# Antibody Fv changes against a Pseudomonadota single-stranded DNA-binding protein

Target sequence: MGLNKFLFTGNLTRDAEIASTTGDRARALIRLAVNDVWTDEQGQRHERANFFNITVWGSDAENAAKYLGKGSLIFVEGRLASTEWEKDGEKRYGTDLVATQIQYVDTKKPGSDNA

Starting Fv: VH: QVQLQQSDAELVKPGASVKISCKASGYPFDLFYIHWAKQKPEQGLEWIGYINPKDGETKYNEKFKGKATLTADKSSSTAYMQLNSLTSEDSAVYFCKRSIIPHWGQGTTLTVSS VL: DIQMTQSPASLSVSVGETVTITCRASENIKYLLAWYQQKQGKSPQLLVYAANLLRDGVPSRFSGSGSGTQYSLKINSLQSEDFGSYYCQHFSLSSLTFGGGTRLEIK

The predicted pose of the binder on its target:
């Protein structure tokens, strides 16, 4: 058995949205900005935002879509899942980031900045 | 509007127990952990522990195991902290807070005196 | 468990001065640090999270910095309303640790 875990803290770049319902389970997407900060050899501070799409299932998906708007701050842990599919006879590969636990830290209601 | 309304100040005798309440409103109570902290006069803040209202999971700072018991009632959106076997060292202001940042209750002053 | 050492414990300064408060962690805390201001008789109020991200509504004279084990809160051009106590707080998914606090007194 391997170790498969990610841990992120960051802010949503858009409202969380229900993406689909597969079978009996809701699915939502969270787009999260996670900042890297470092200091180079000259002592200058640098910052880079990384943007991740995180998949959330079930009641967590419904709650995220209901309560997590753009700018909400969360802690999320989860696992990476490889995906593959075929398009035009070619295999395609991707990586899903699947949340297993979300801690809501500071939330903004969906739609509050989009009016 | 997020609010954490704590119960009133308590004056109690050594050896007694007290139960401090923290009533939450303005947000989905069971989606956020509730943390508790202690602040003695002229001293810093100490983390006591947390409860996850969704399932009742708790974690305690080792210093407070046996002293504090955390519970939550989803139907009333209220978290509770019971402090047992009180001594003068337990006299402090106690805060509840929603998650790790930023919302705090107003504090509950506990005075233990003979 | 992570220990947070905050310094100085108290500071007496004049309006207009620049103040720096520091917190040192016992291990690398990877920017998982917040700064709070607490007025007498009030609950703490968040100033900075993730080491350097100002909360909305906090004046720009406040700034957070640091990495690894050492973090700082800087207040430029101190105002009379900045009097009070300041705390750093390390946070993780499962625990909190506070620094010992800094009492900022206006001369």
């Amino acid at each position: 058995m391997g170790l498969n875990k990610f841990l992120f803290t960051g802010n949503l770049t858009r409202d969380a949205e229900i993406a689909s319902t597969t079978g009996d389970r809701a699915r939502a997407l969270i787009r999260l900005a996670v900042n890297d900060v470092w200091t180079d050899e000259q002592g200058q501070r640098h910052e880079r935002a990384n943007f991740f799409n995180i998949t959330v299932w079930g009641s967590d998906a419904e709650n995220a879509a209901k309560y997590l708007g753009k700018g909400s701050l969360i802690f999320v842990e989860g696992r990476l899942a490889s995906t593959e599919w075929e398009k035009d006879g070619e295999k395609r590969y991707g990586t899903d980031l699947v949340a297993t636990q979300i801690q809501y830290v500071d939330t903004k209601k969906p739609g509050s900045d989009n009016a | 509007q997020v609010q954490l309304q704590q119960s009133d100040a308590e004056l109690v005798k050594p050896g007694a127990s007290v139960k401090i309440s923290c009533k939450a409103s303005g947000y989905p109570f069971d989606l956020f952990y509730i943390h508790w902290a202690k602040q003695k006069p002229e001293q810093g803040l100490e983390w006591i522990g947390y409860i996850n209202p969704k399932d009742g999971e708790t974690k305690y700072n080792e210093k407070f195991k046996g002293k504090a018991t955390l519970t939550a009632d989803k139907s009333s959106s209220t978290a509770y902290m019971q402090l047992n076997s009180l001594t003068s060292e337990d006299s402090a202001v106690y805060f509840c807070k929603r998650s790790i940042i930023p919302h705090w209750g107003q504090g509950t002053t506990l005075t233990v005196s003979s | 468990d992570i220990q947070m050492t905050q310094s100085p414990a108290s500071l007496s300064v004049s309006v207009g001065e620049t103040v720096t408060i520091t917190c040192r962690a016992s291990e690398n805390i990877k920017y998982l640090l917040a700064w709070y201001q607490q007025k007498q008789g009030k609950s703490p109020q968040l100033l900075v999270y993730a080491a350097n991200l100002l909360r909305d509504g906090v004046p720009s004279r406040f700034s957070g910095s640091g990495s690894g084990t050492q973090y700082s809160l800087k207040i430029n051009s101190l105002q009379s309303e900045d009097f009070g106590s300041y705390y750093c707080q390390h946070f993780s998914l499962s625990s909190l640790t506070f620094g010992g606090g800094t009492r900022l007194e206006i001369k």

The site spanned a set of target strands, a neighboring helix and a loop. The heavy chain (HC) met helical Asp60, Asn63 and Tyr67 and the stretch from Gln101 to Thr107. The light chain (LC) met Leu7 and Val37, and both chains touched Phe75.

All structures and binding effects were computed by a model, not measured. Binder residues carry HC or LC, and unprefixed residues belong to the target. Numbering is sequential along each chain.

## Trial 1: LC tyrosine 31 to glycine, leucine 53 to isoleucine, aspartate 56 to glutamate

LC Tyr31 rested on Val37, while the other two had no consistent partner. The variant scored below the starting design, which remained the incumbent, and could not be placed reliably. Glycine may have left Val37 uncovered and loosened the loop.

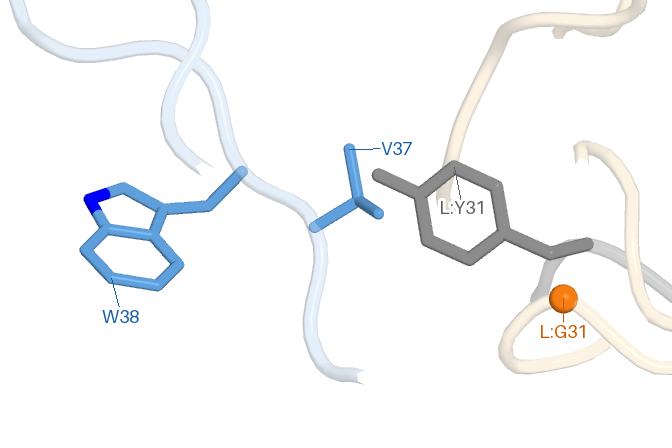
LC tyrosine 31 to glycine near Val37 and Trp38, with old side chains gray, new ones orange and target residues blue. Here and below, any dashes link polar atoms that lie close in one sampled model; a bond that most other predictions lack is treated as absent in the text.

## Trial 2: HC arginine 98 to valine, isoleucine 101 to leucine

HC Arg98 grazed Val105, and HC Ile101 packed against it. The predicted effect was strongly negative, with no dependable binding geometry. Trading a long, charged side chain for a short, branched one was the more drastic change, but neither was tested alone.

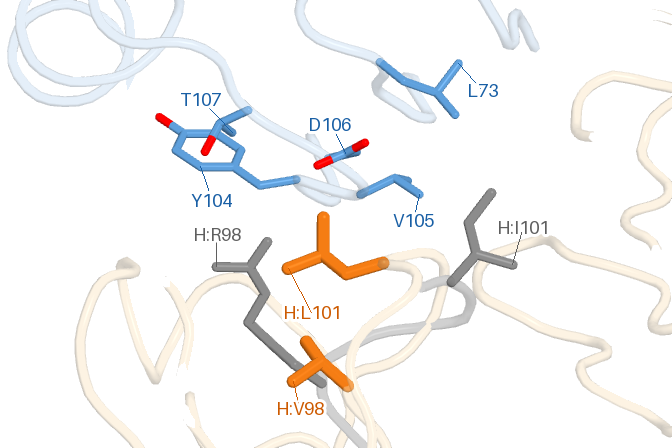
HC arginine 98 to valine and isoleucine 101 to leucine, overlaid on the incumbent's pose near Val105 and Asp106.

## Trial 3: HC leucine 31 to histidine, phenylalanine 32 to leucine; LC tyrosine 31 to aspartate

HC Leu31 lay against Asn63, Tyr67 and Tyr104, HC Phe32 against Tyr104 and Thr107, and LC Tyr31 against Val37. By the model, this variant was far less likely to bind. Its placement was uncertain, but added polarity and lost rings probably suited these largely hydrophobic patches poorly.

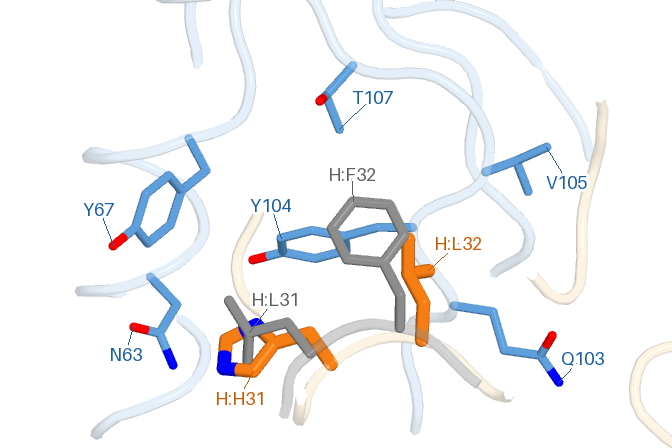
HC leucine 31 to histidine and phenylalanine 32 to leucine, overlaid on the incumbent's pose near Tyr67 and Tyr104.

## Trial 4: HC phenylalanine 32 to methionine; LC tyrosine 49 to isoleucine

HC Phe32 covered Tyr104 and Thr107, whereas framework LC Tyr49 made no lasting contact. The pair ranked far lower and gave no trustworthy complex. Flexible methionine may have been a poor substitute for a flat ring, though the framework change could also have mattered.

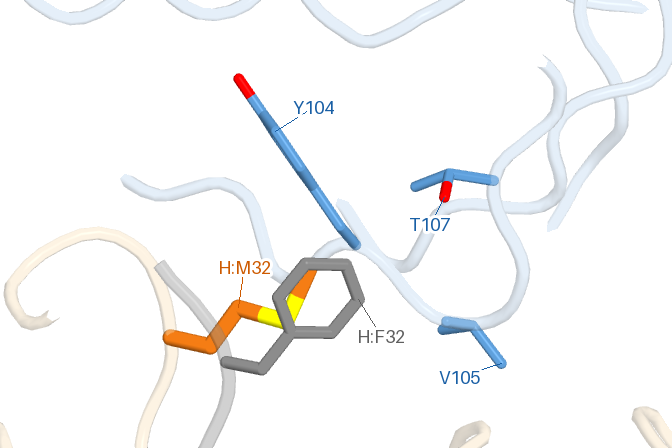
HC phenylalanine 32 to methionine beside Tyr104 and Thr107.

## Trial 5: HC serine 99 to phenylalanine, isoleucine 100 to tyrosine; LC tyrosine 31 to phenylalanine

HC Ser99 hydrogen-bonded to the Tyr104 backbone, HC Ile100 spanned Phe75 and Val105, and LC Tyr31 touched Val37. The changes were predicted to be severely damaging. No clear pose emerged, but phenylalanine lacked serine's hydroxyl, and two new rings may have crowded CDR-H3.

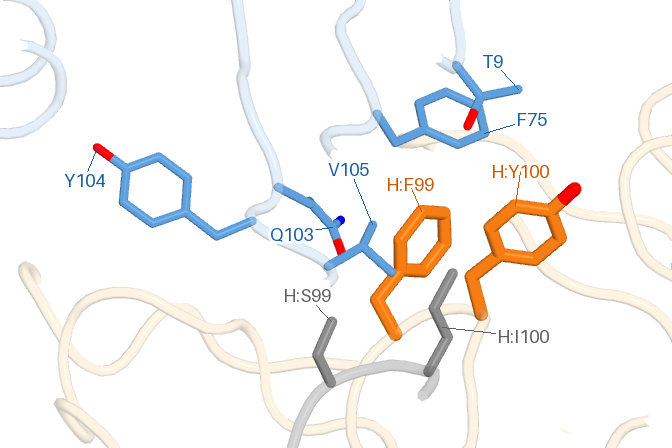
HC serine 99 to phenylalanine and isoleucine 100 to tyrosine near Phe75, Tyr104 and Val105.

## Trial 6: LC tyrosine 31 to valine, asparagine 52 to serine

LC Tyr31 sat on Val37, and LC Asn52 had no regular partner. The variant scored above the incumbent and replaced it. LC Val31 kept the Val37 contact, LC Ser52 hydrogen-bonded to Arg45, and LC Leu93 gained contact with Glu77. A small hydrophobic group apparently sufficed at Val37, although either change could have driven the gain.

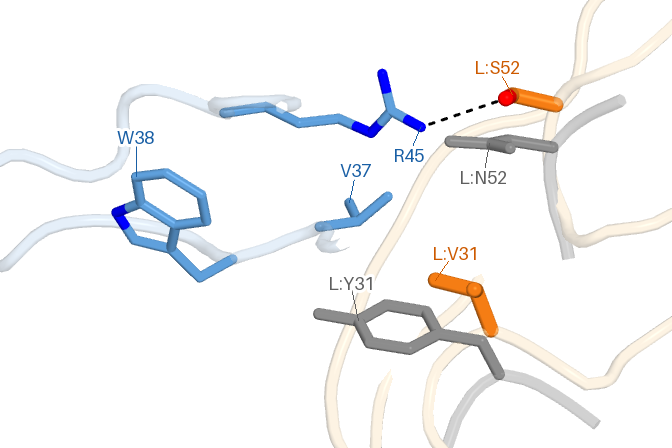
LC tyrosine 31 to valine and asparagine 52 to serine near Val37 and Arg45.

## Trial 7: HC tyrosine 33 to serine; LC leucine 53 to asparagine, leucine 93 to phenylalanine

HC Tyr33 hydrogen-bonded to Gln101 and leaned on Gln103. LC Leu53 lacked a stable contact, while LC Leu93 touched Phe75 and Glu77 and hydrogen-bonded to Gln103 through its own backbone. The combination ranked far lower, without a reliable pose. Serine was perhaps too short to reach the glutamines.

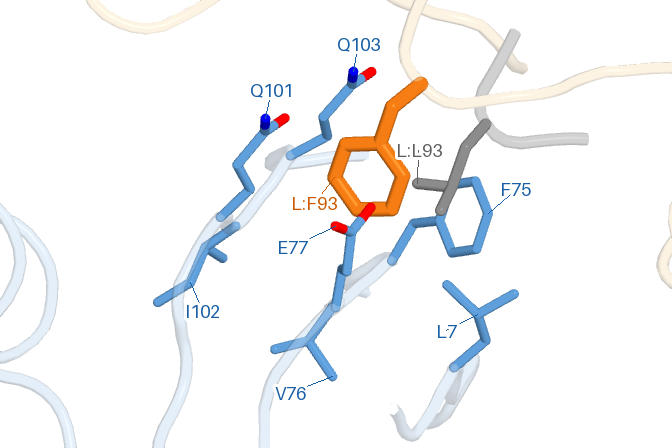
LC leucine 93 to phenylalanine near Leu7, Phe75 and Glu77.

## Trial 8: LC leucine 53 to asparagine, phenylalanine 91 to tyrosine, leucine 93 to phenylalanine

LC Phe91 and LC Leu93 shared Phe75, the latter also meeting Glu77 and Gln103; LC Leu53 had no steady partner. The predicted effect was positive, and all three changes were kept. LC Asn53 brushed Asn11, and LC Tyr91 stayed on Phe75. LC Phe93 retained leucine's contacts and also reached Leu7, Val76 and Gln101, so its ring plausibly covered the strands more fully. Because two of these changes also appeared in trial 7, HC Ser33 became the likeliest cause of that loss.

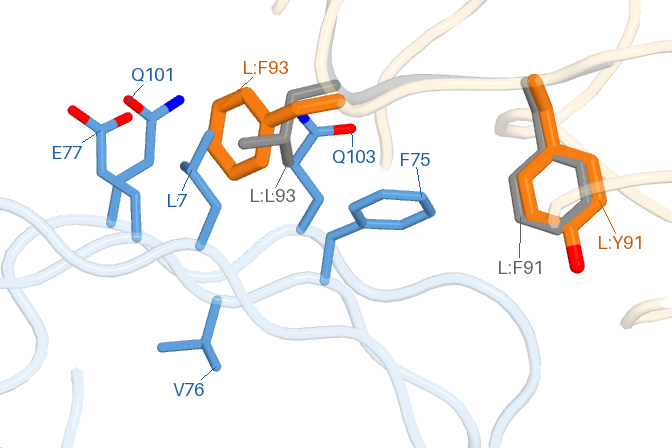
LC phenylalanine 91 to tyrosine and leucine 93 to phenylalanine around Phe75 and Gln103.

## Trial 9: HC tyrosine 33 to glutamine, isoleucine 101 to leucine

HC Tyr33 engaged Gln101 and Gln103, and HC Ile101 now touched both Leu73 and Val105. The pair was predicted to be advantageous and joined the incumbent. HC Gln33 kept only Gln103, HC Leu101 kept only Val105, and LC Ser67 lost Val37, so contacts did not explain the gain. The result suggested that the Gln101 hydrogen bond was dispensable and that HC Val98 had been the problem in trial 2.

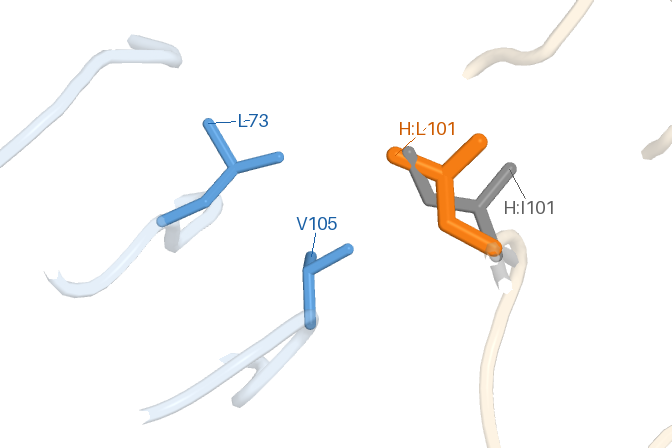
HC isoleucine 101 to leucine beside Leu73 and Val105.

## Trial 10: LC leucine 32 to phenylalanine, serine 92 to asparagine

LC Leu32 just reached Thr9, and LC Ser92 skimmed Phe75. This variant scored below the incumbent. LC Phe32 settled against Thr9 and LC Asn92 still only skimmed Phe75, while HC Gln33 lost Gln103 and LC Phe93 lost Gln101. The added bulk may have disturbed more useful packing.

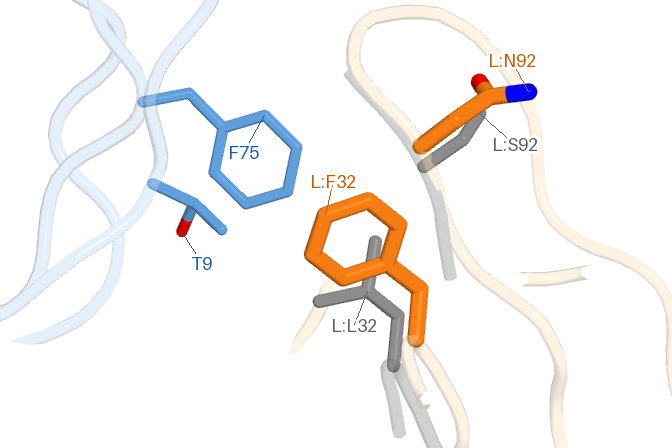
LC leucine 32 to phenylalanine and serine 92 to asparagine near Thr9 and Phe75.

## Trial 11: HC leucine 101 to lysine; LC tyrosine 91 to phenylalanine

HC Leu101 contacted Val105, and LC Tyr91 contacted Phe75. The model rated binding much less likely and found no convincing arrangement. Phenylalanine had served at LC 91 in earlier incumbents, so a charge against hydrophobic Val105 was the stronger suspect.

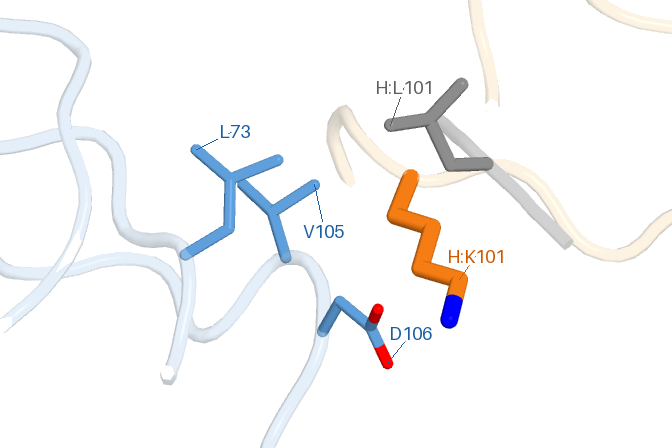
HC leucine 101 to lysine near Leu73, Val105 and Asp106.

## Trial 12: HC phenylalanine 32 to valine, leucine 101 to proline

HC Phe32 lay on Tyr104 and Thr107, and HC Leu101 on Val105. The predicted effect was strongly negative, leaving the pose unresolved. Valine probably could not cover the ring's area, and proline may have distorted CDR-H3.

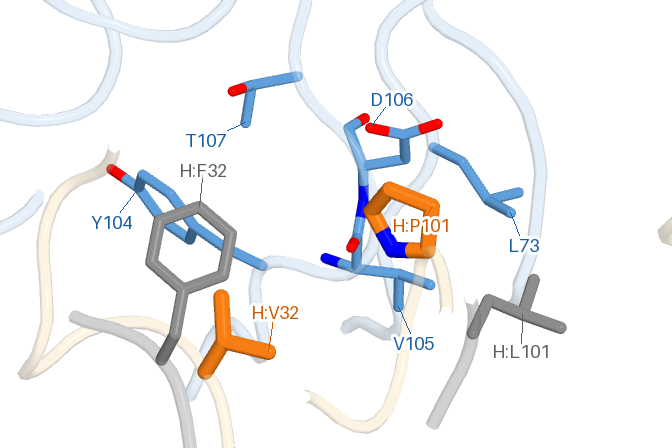
HC phenylalanine 32 to valine and leucine 101 to proline, overlaid on the incumbent's pose near Tyr104 and Val105.

## Trial 13: HC arginine 98 to glutamine, serine 99 to phenylalanine

In the incumbent, HC Arg98 formed a salt bridge with Asp106, and HC Ser99 hydrogen-bonded to the Tyr104 backbone. The variant ranked far lower. Both interactions disappeared as the Fv shifted, with HC Gln98 grazing Val105 and HC Phe99 meeting Phe75 and Gln103. The LC made new contacts with Phe75, Thr9 and Val37, but HC Ile100 left Phe75, LC Val31 left Val37, and LC Asp56 lost its salt bridge to Lys108. The new packing apparently could not replace the polar anchors.

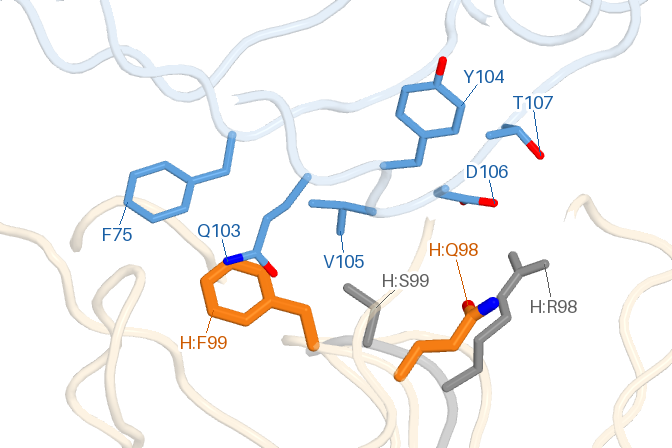
HC arginine 98 to glutamine and serine 99 to phenylalanine near Phe75, Tyr104 and Asp106.

## Trial 14: HC leucine 31 to isoleucine, proline 102 to leucine

HC Leu31 touched Asn63, Tyr67 and Tyr104, and HC Pro102 rested on Asp106. These changes were predicted to be damaging. HC Ile31 lost Asn63, while HC Leu102 reached both Val105 and Asp106. Contacts formed elsewhere with Phe75, Thr9 and the Val105 backbone, but the salt bridge from HC Lys54 to Asp60 broke, along with packing at Gln103 and Val37. Altered branching or a freer CDR-H3 may have eased the Fv off the helix.

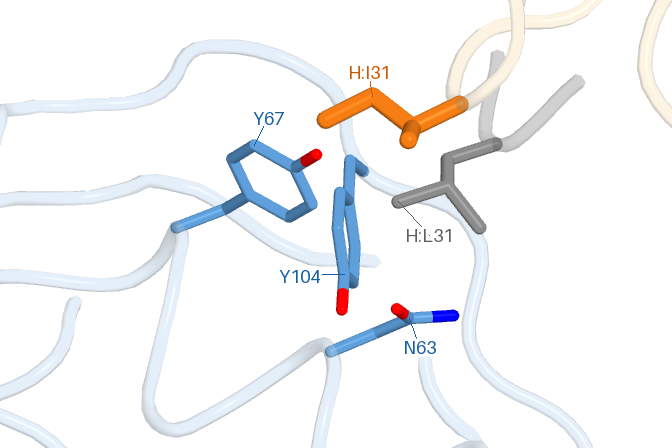
HC leucine 31 to isoleucine near Asn63, Tyr67 and Tyr104.

## Trial 15: HC proline 102 to arginine; LC aspartate 56 to threonine

HC Pro102 sat against Asp106, and LC Asp56 paired with Lys108. The changes were predicted to be tolerated, scoring about level with the incumbent, which stayed. HC Arg102 only brushed Asp106, and LC Thr56 had no consistent contact. The Lys108 salt bridge may have contributed little, unless the changes offset each other.

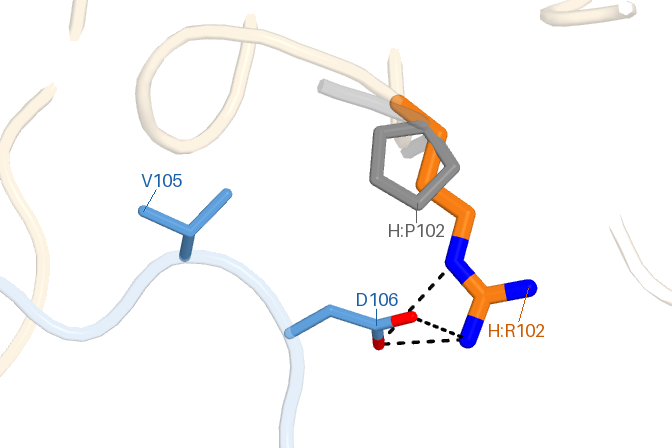
HC proline 102 to arginine beside Val105 and Asp106.

## The final design and the target's preferences

The best design combined the changes from trials 6, 8 and 9. It ranked far higher than the start, and its interface was predicted with confidence.

Final Fv: VH: QVQLQQSDAELVKPGASVKISCKASGYPFDLFQIHWAKQKPEQGLEWIGYINPKDGETKYNEKFKGKATLTADKSSSTAYMQLNSLTSEDSAVYFCKRSILPHWGQGTTLTVSS VL: DIQMTQSPASLSVSVGETVTITCRASENIKVLLAWYQQKQGKSPQLLVYAASNLRDGVPSRFSGSGSGTQYSLKINSLQSEDFGSYYCQHYSFSSLTFGGGTRLEIK

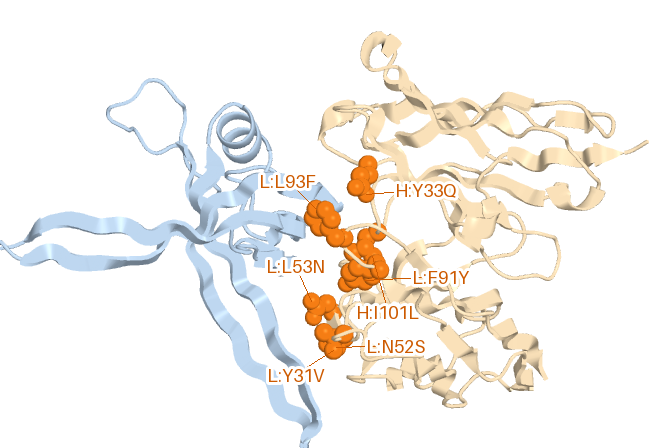
The final complex, with the target pale blue, the binder pale orange and changed side chains as orange spheres.

The predictions favored hydrophobic cover across the strands: aromatic LC Tyr91 and LC Phe93 on Phe75, aliphatic HC Ile100 and HC Leu101 on Val105, and compact LC Val31 on Val37. They also favored keeping HC Leu31 against Tyr67 and Tyr104, the HC Phe32 ring over Tyr104 and Thr107, and a side chain at HC 33 long enough to reach Gln103. The preferred polar contacts were small HC Ser99 to the Tyr104 backbone, HC Arg98 to Asp106 and HC Lys54 to Asp60.

Designs ranked lower when they put a ring at HC 99, charge or proline at HC 101, or extra bulk at LC 32 and LC 92, or when they gave up HC Phe32 or HC Arg98. Every trial combined changes, so these single-position preferences remained inferences.